The binder covers a patch of the AmmeMemoRadiSam system protein A from Spartinivicinus made up of several β-strands and the loops and short helical stretches around them. It is a 64-residue minibinder that starts with its third strand paired against a target strand and its helix lying across the neighbouring surface. All structures and binding outcomes here come from computed models of the interface, not from measurement.

Target sequence: MPSAELTLDDQHTLLKLARQVITAGCQKQALPEVNPAEYSSDLQETRSAFVTLTKQHLLRGCIGSLNPTRPLVLEVSHNAHASAFEDYRFPNLDSSELNQVKIEISILSPHQLINFIDEASLINQLKPFQDGVILQYKQHRGTFLPQVWEKLPKPTDFFQQLKQKANLPPDFWSEQIKCYTYQVFAFHEN

Starting binder: MKNWEVEIEEKEKKNGKVKLYAKVYDKDDPDKKPKYIFTVIADKSDKNRIEDAKEMALLLASQQ

Predicted structure:
């Protein structure tokens, strides 16, 4: 299955846009107009994106959404502005800071449905330290981000705990379970 | 492995959304000050938002 990681051109496009947004905001100028139709199809997809600003290797602002409703290119534009000017832990980003600030973008890939024959075949497809995993069964839903593998490196333990997060017994199984994987990719300015 | 703990402070936002300030602490730090605070926007109706925000904060902290 191919990676859902963005092309280098798309990564550069998003970083450039984020930089243009915070620059315009610092200068009190009109923000770039973003028409998703003018961007690659991958940038038009609705995805979660977190925009992180660092200054001298220290956090300067970070905002993103767990439940995105906008095309990725719009999500990045909005969150770049919010991380610079709507993070009340910090003063609004000043133009004197622009050349000291580094932009990092973290995005979640589209979900991929796991096809399985039985529970073992499902668990065997999980890739520790790589996959985020979504479990759905009727009204029961649970998600683990990839960071959880650090605490639960064995796929059987991981899946049992994911069931509990979804309010299911750890030994529960049904062929009606739906399970999806995704990844989180991050990229930053040079 | 970092010995992180995450606490969430939730503030209401417009249109059925909340801001979740995810405060990441180093349990070994005697000052008990958050090392990182990330802002996570979520739907108020998302029953998993607190746990998901904690997981996101740990991932973001690992990238620092």
């Amino acid at each position: 299955m191919p990676s859902a990681e963005l092309t280098l051109d798309d990564q550069h496009t998003l970083l450039k846009l984020a930089r243009q947004v915070i620059t315009a905001g610092c200068q009190k100028q009109a923000l770039p107009e973003v028409n998703p139709a003018e961007y690659s199809s991958d940038l038009q997809e609705t995805r979660s994106a977190f925009v992180t600003l660092t200054k001298q290797h220290l956090l300067r602002g970070c905002i993103g959404s767990l439940n995105p409703t906008r095309p990725l290119v719009l999500e990045v534009s909005h969150n770049a502005h919010a991380s610079a000017f709507e993070d009340y832990r910090f003063p609004n980003l000043d133009s004197s800071e622009l050349n000291q600030v580094k932009i990092e973008i973290s995005i979640l890939s589209p979900h991929q449905l796991i096809n399985f024959i039985d529970e073992a075949s499902l668990i065997n497809q999980l890739k520790p330290f790589q996959d985020g995993v979504i479990l759905q069964y009727k009204q029961h839903r649970g998600t683990f981000l990839p960071q959880v593998w650090e605490k639960l490196p064995k796929p059987t333990d991981f899946f049992q705990q994911l069931k509990q997060k979804a309010n299911l017994p750890p030994d529960f199984w049904s062929e009606q379970i739906k399970c999806y994987t995704y990844q989180v990719f991050a990229f930053h300015e040079n | 492995m970092k010995n992180w703990e995450v606490e969430i402070e939730e503030k209401e936002k417009k249109n059925g959304k909340v801001k979740l300030y995810a405060k990441v602490y180093d349990k070994d730090d005697p000052d008990k000050k958050p090392k990182y605070i990330f802002t996570v926007i979520a739907d108020k109706s998302d029953k998993n938002r607190i746990e998901d925000a904690k997981e996101m904060a740990l991932l973001l902290a690992s990238q620092q």

Each mutant is compared with the template, the best design up to that point. Replacements are always in the binder, and target residues are marked as such.

The first mutant combines Lys17→Ile and Gln63→Arg. Lys17, on the second strand, only grazes target Asn67, while Gln63, at the end of the helix, hydrogen-bonds to target Ser106. The calculation favors the pair, and it becomes the template. Ile17 has no lasting contact, but Arg63 lies against target Glu104 and Ala186 and forms a salt bridge with the glutamate. That charge pairing is the likelier source of the gain, though neither replacement is tested alone.

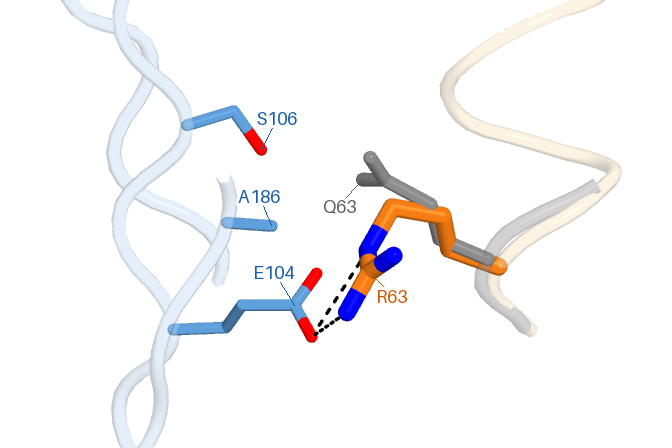
Gln63→Arg beside target Glu104, Ser106 and Ala186, with the old side chain gray, the new one orange and target residues blue. Here and below, any dashes link polar atoms that lie close in one sampled model; only those that persist from model to model count as bonds in the text.

Thr39→Val comes with Leu60→Tyr. Thr39, in the third strand, makes backbone hydrogen bonds to target Cys62 and Gly64 and touches target Ile63; Leu60, on the helix, rests on target Phe50. Predicted affinity falls sharply, and the model cannot place the binder reliably. With no contacts to read, one can only suggest that the threonine hydroxyl matters or that tyrosine fits the leucine site poorly.

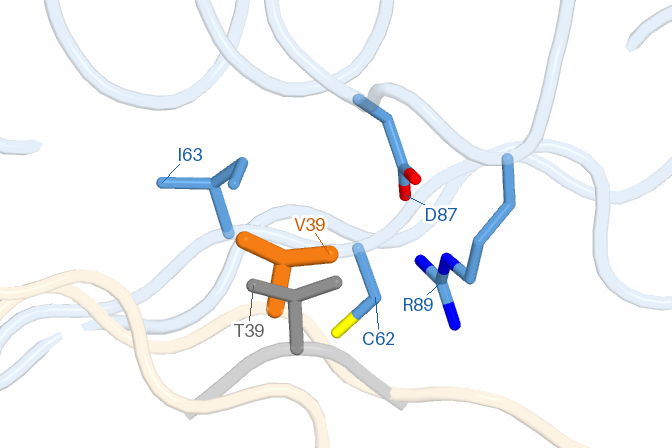
Thr39→Val with target Cys62, Ile63, Asp87 and Arg89.

Thr39→Tyr alters the same strand-pairing residue, this time alongside Met56→Tyr. Met56 reaches from the helix to target Phe50 and Leu145. This mutant is strongly disfavored by the calculation, and again no dependable complex emerges. Either ring could crowd a site previously filled by a smaller or more flexible side chain.

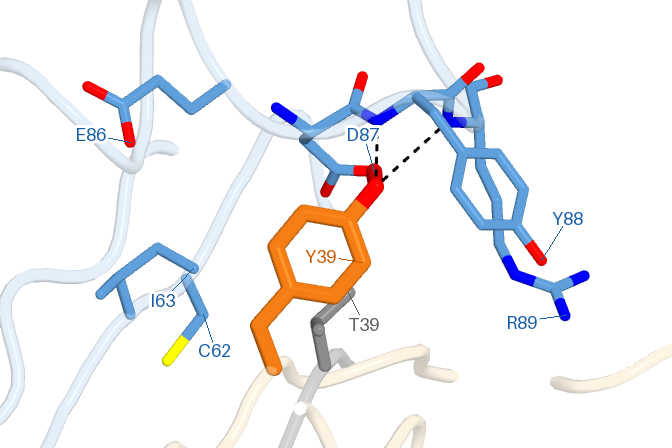
Thr39→Tyr with target Cys62, Ile63 and the stretch from Glu86 to Arg89.

Leu59→Trp and Arg63→His lie a helical turn apart. Leu59 contacts target Pro146, Gln147 and Val184, and Arg63 holds the salt bridge to target Glu104. Together the replacements are expected to hurt. Trp59 spreads over target Ser106, Gln147, Val184, Phe185 and Ala186, but His63 hardly reaches the glutamate. The wider coverage may not make up for trading a long, charged side chain for a short, mostly neutral one.

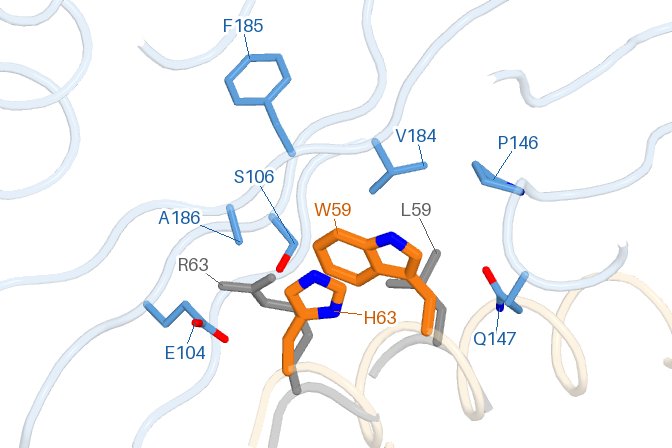
Leu59→Trp and Arg63→His with target Glu104, Ser106, Gln147, Val184 and their neighbours.

The next mutant carries Tyr21→Leu and Leu60→Thr. Tyr21, on the second strand, lies against target Tyr88, and Leu60 against target Phe50. Predicted affinity drops steeply, and the binder's position becomes uncertain. Both replacements shrink a side chain that meets an aromatic ring, so lost packing is a plausible cause.

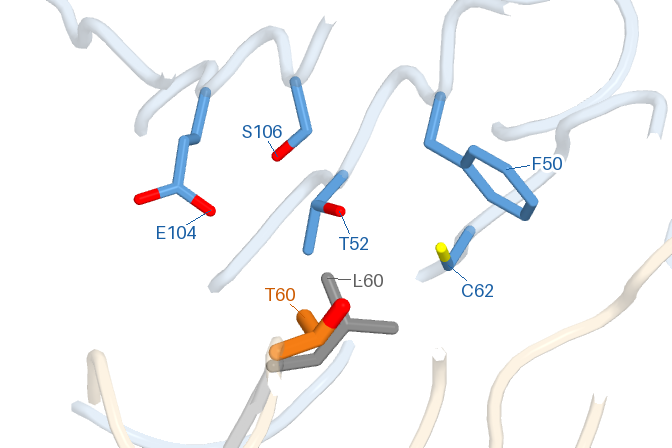
Leu60→Thr with target Phe50, Thr52, Cys62, Glu104 and Ser106.

Glu51→Asn and Ser62→Asn both change the helix, where Glu51 touches target Lys165 and Ser62 brushes target Gln147. The calculation disfavors them heavily. Asn51 leaves the target, while Asn62 remains a marginal contact. Binder Asp52 switches its salt bridge from target Lys165 to Arg141, and Met56 loses target Leu145. Removing an acid near the lysine may contribute, as may asparagine's low helix propensity, but the contacts do not clearly account for so large a loss.

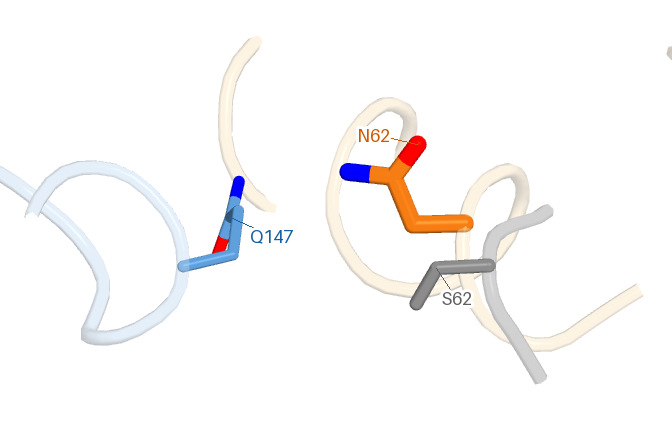
Ser62→Asn beside target Gln147.

Ile41→Met is paired with Asp46→Ser. Ile41 makes backbone hydrogen bonds to target Gly64, Ser65 and Leu66 and covers target residues 63 to 65; Asp46, in the loop before the helix, hydrogen-bonds to target Asn67. Predicted affinity falls. Met41 keeps the strand pairing but loses target Ile63 and the bond to Ser65, and Ser46 no longer engages the target. Losing a β-branched residue, which suits strands, or losing the loop's hydrogen bond could each be responsible.

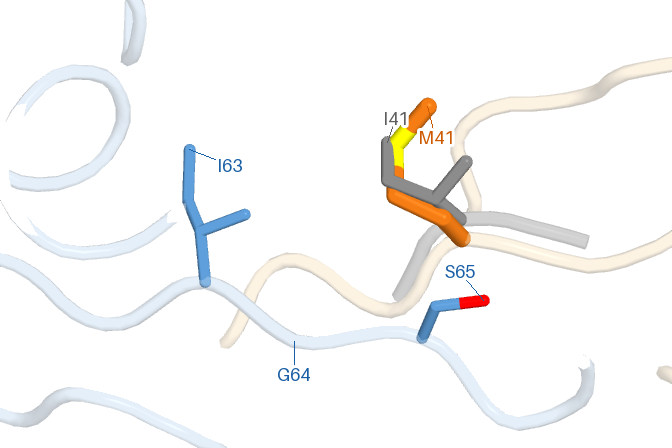
Ile41→Met against target Ile63, Gly64 and Ser65.

Glu55→Asp and Leu59→Tyr sit on the same face of the helix. Glu55 forms a salt bridge with target Lys165, hydrogen-bonds to the backbone of target Leu145 and touches target Val148. Leu59 lies on target Pro146, Gln147 and Val184. The pair is expected to help and joins the template. Asp55 keeps the salt bridge despite losing the hydrogen bond, and Tyr59 rests on target Gln147 and Val184. Elsewhere, Ala42 meets target Leu66, while Asn48 and Asp52 engage target Arg141, the latter at the expense of Lys165. The helix may be seated better, although the contacts give no clear reason for the gain.

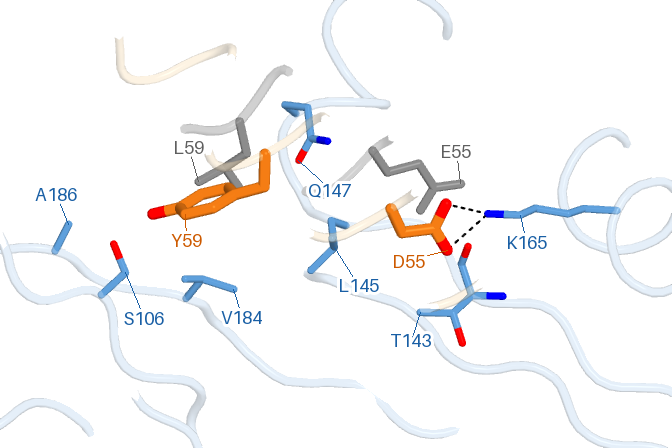
Glu55→Asp and Leu59→Tyr among target Leu145, Gln147, Lys165, Val184 and nearby residues.

Ile41→Leu returns to the paired strand, together with Asp52→Ile. Ile41 still grips target Gly64 to Leu66, and Asp52 touches target Leu66 and forms a salt bridge with target Arg141. This mutant is disfavored by the calculation. Leu41 preserves the pairing but, like methionine, lacks β-branching and loses the bond to target Ser65. Ile52 contacts target Leu66 and Ile134, but the salt bridge is gone and binder Lys47 now sits near target Arg141. An attraction has probably given way to a repulsion.

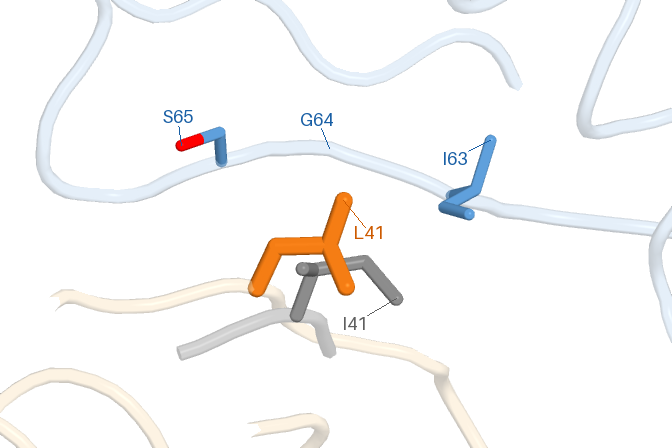
Ile41→Leu against target Ile63, Gly64 and Ser65.

Asp46→Met and Leu60→Lys replace the hydrogen-bond partner of target Asn67 and the side chain lying on target Phe50 and Cys62. They are expected to hurt considerably. Met46 settles on target Leu66 and Asn67. Lys60 trades its nonpolar contacts for hydrogen bonds to target Thr52 and Ser106 and a salt bridge with target Glu104, while Ile41 loses part of its hold. These polar bonds may not repay the cost of shielding a charge from water and giving up the leucine's packing.

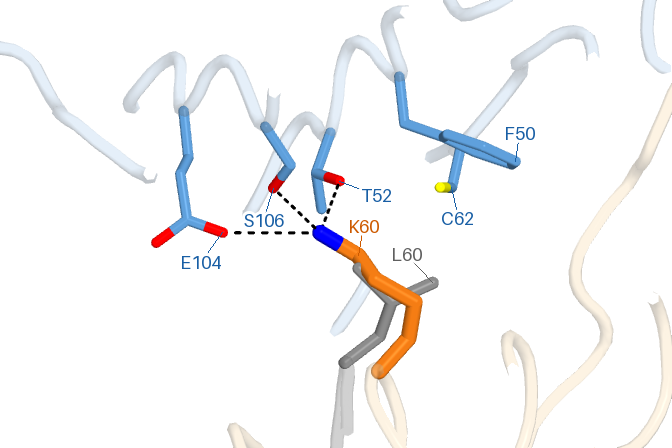
Leu60→Lys with target Phe50, Thr52, Cys62, Glu104 and Ser106.

Another mutant combines Glu9→Ala and Tyr36→Trp. Glu9, on the first strand, is only just in contact with target Tyr88, and Tyr36, on the third, leans on target Leu59. Predicted affinity is essentially unchanged, so the template stays. Ala9 has no lasting contact and Trp36 meets the same leucine, suggesting that the larger ring finds nothing more to hold.

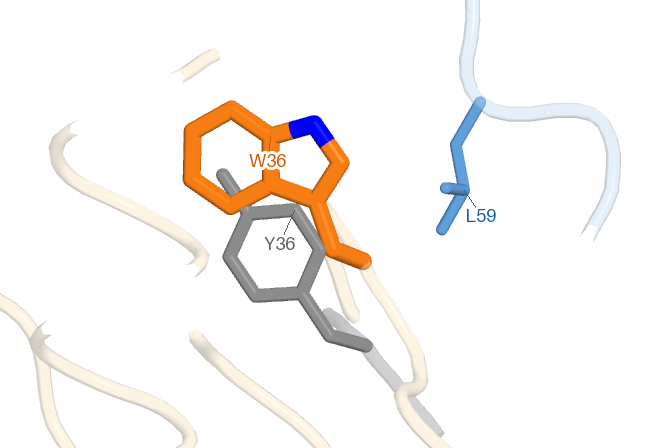
Tyr36→Trp beside target Leu59.

Lys2→Arg accompanies Tyr59→Phe. Lys2, near the N-terminus, skims target Lys151, while Tyr59 covers target Gln147 and Val184. The calculation disfavors this combination. Arg2 stays clear of the target, and Phe59 keeps only the valine contact. Because position 2 contributes so little, the missing hydroxyl is the likelier cause; it may help orient the ring, though no hydrogen bond from it is evident.

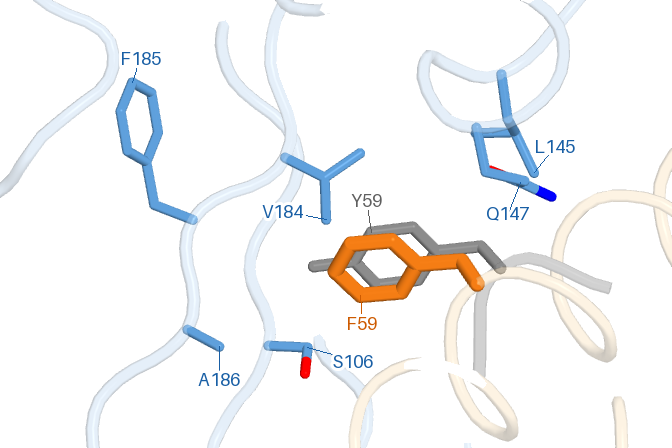
Tyr59→Phe with target Leu145, Gln147, Val184 and surrounding residues.

Lys23→Asp and Ile37→Pro fall on adjacent strands. Lys23 has no stable target contact, whereas Ile37 touches target Arg89 and hydrogen-bonds to it through the backbone. Predicted affinity rises, and both replacements enter the template. Asp23 forms a salt bridge with target Arg89, and Pro37 nestles against target Leu59, Arg89 and Phe90. Tyr21 and the backbone of Ala22 also engage the arginine, and Glu9 gains a hydrogen bond to target Tyr88. Complementing this loop in both charge and shape seems to outweigh some lost packing at Asp55 and Arg63.

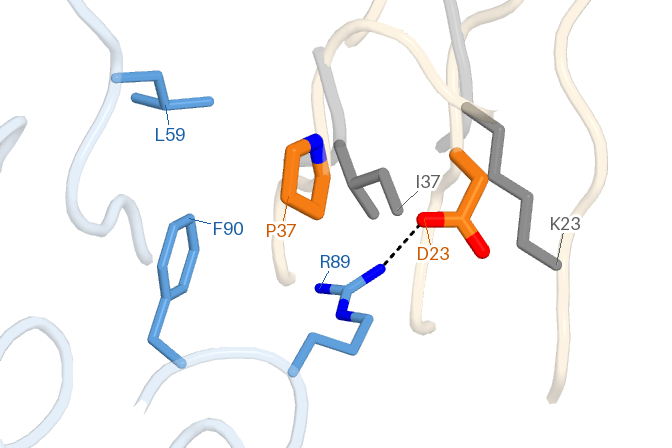
Lys23→Asp and Ile37→Pro with target Leu59, Arg89 and Phe90.

In the mutant with Tyr21→Met and Asn48→Trp, the original tyrosine lies on target Tyr88 and Arg89, and the asparagine, early in the helix, on target Arg141. Predicted affinity falls a long way. Met21 keeps both neighbours, but Trp48 scarcely meets the arginine. The hydrogen bonds from Glu9 to target Tyr88 and from Lys19 to the backbone of target Glu86 disappear. A flexible methionine may support this loop less well than a ring, or the bulky tryptophan may disturb the fit.

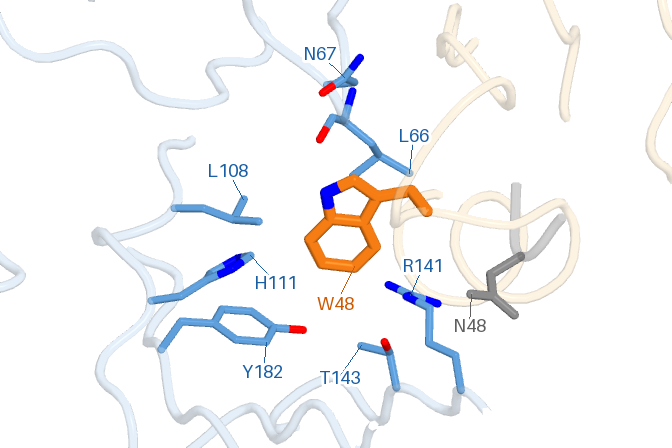
Asn48→Trp near target Leu66, Asn67, Arg141 and Thr143, with the old binder laid onto the new pose.

Glu9→Lys is made with Phe38→His. Glu9 hydrogen-bonds to target Tyr88; Phe38 lies on target Leu59 and Cys62, its backbone bonded to target Arg89. The calculation strongly disfavors this mutant. The binder shifts, with Lys9 resting on target Tyr88 and His38 contacting target Ile63 and Arg89 instead of the nonpolar pair. Lys19, Tyr21 and Ala22 all lose contacts with the target loop. Loss of a hydrophobic anchor, added positive charge near the arginine, or both could explain the move.

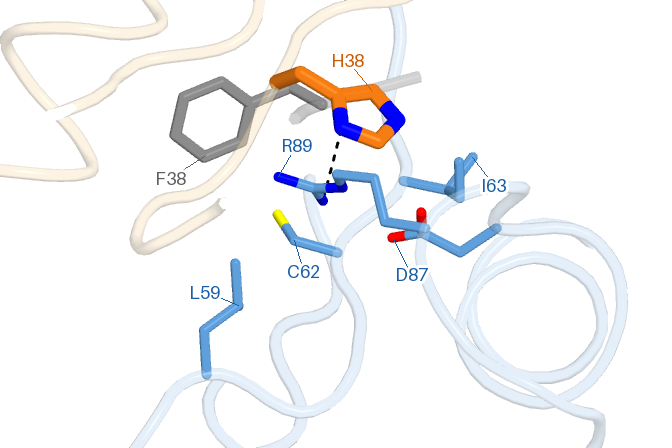
Phe38→His with target Leu59, Cys62, Ile63, Asp87 and Arg89.

The best design overall carries Lys17→Ile, Lys23→Asp, Ile37→Pro, Glu55→Asp, Leu59→Tyr and Gln63→Arg. Its interface is modelled with confidence, and its predicted affinity is far above that of the starting binder.

Final binder: MKNWEVEIEEKEKKNGIVKLYADVYDKDDPDKKPKYPFTVIADKSDKNRIEDAKDMALYLASRQ

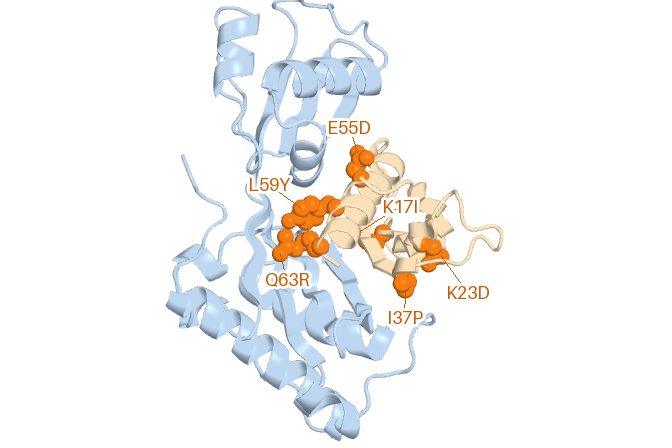
The final complex, with the target pale blue, the binder pale orange and side chains that differ from the start as orange spheres.

Since every mutant changes two positions, preferences at single positions remain inferences. The predictions favor a binder strand paired with target Cys62 to Leu66, with threonine at binder position 39 and isoleucine at 41. Beside it they favor nonpolar packing: Pro37 and Phe38 on target Leu59, and Val40, Met56 and Leu60 around target Phe50. Tyrosines suit position 21, against target Tyr88 and Arg89, and position 59, against target Gln147 and Val184.

Around this core, the predictions favor complementary charges: Asp23 for target Arg89, Asp52 for target Arg141, Asp55 for target Lys165 and Arg63 for target Glu104, with Asp46 hydrogen-bonded to target Asn67. They argue against polar or charged replacements at 38 and 60, large rings at 39, 48 and 56, and removing acids that face the target's basic residues. New contacts are not expected to help when they come at the cost of these interactions.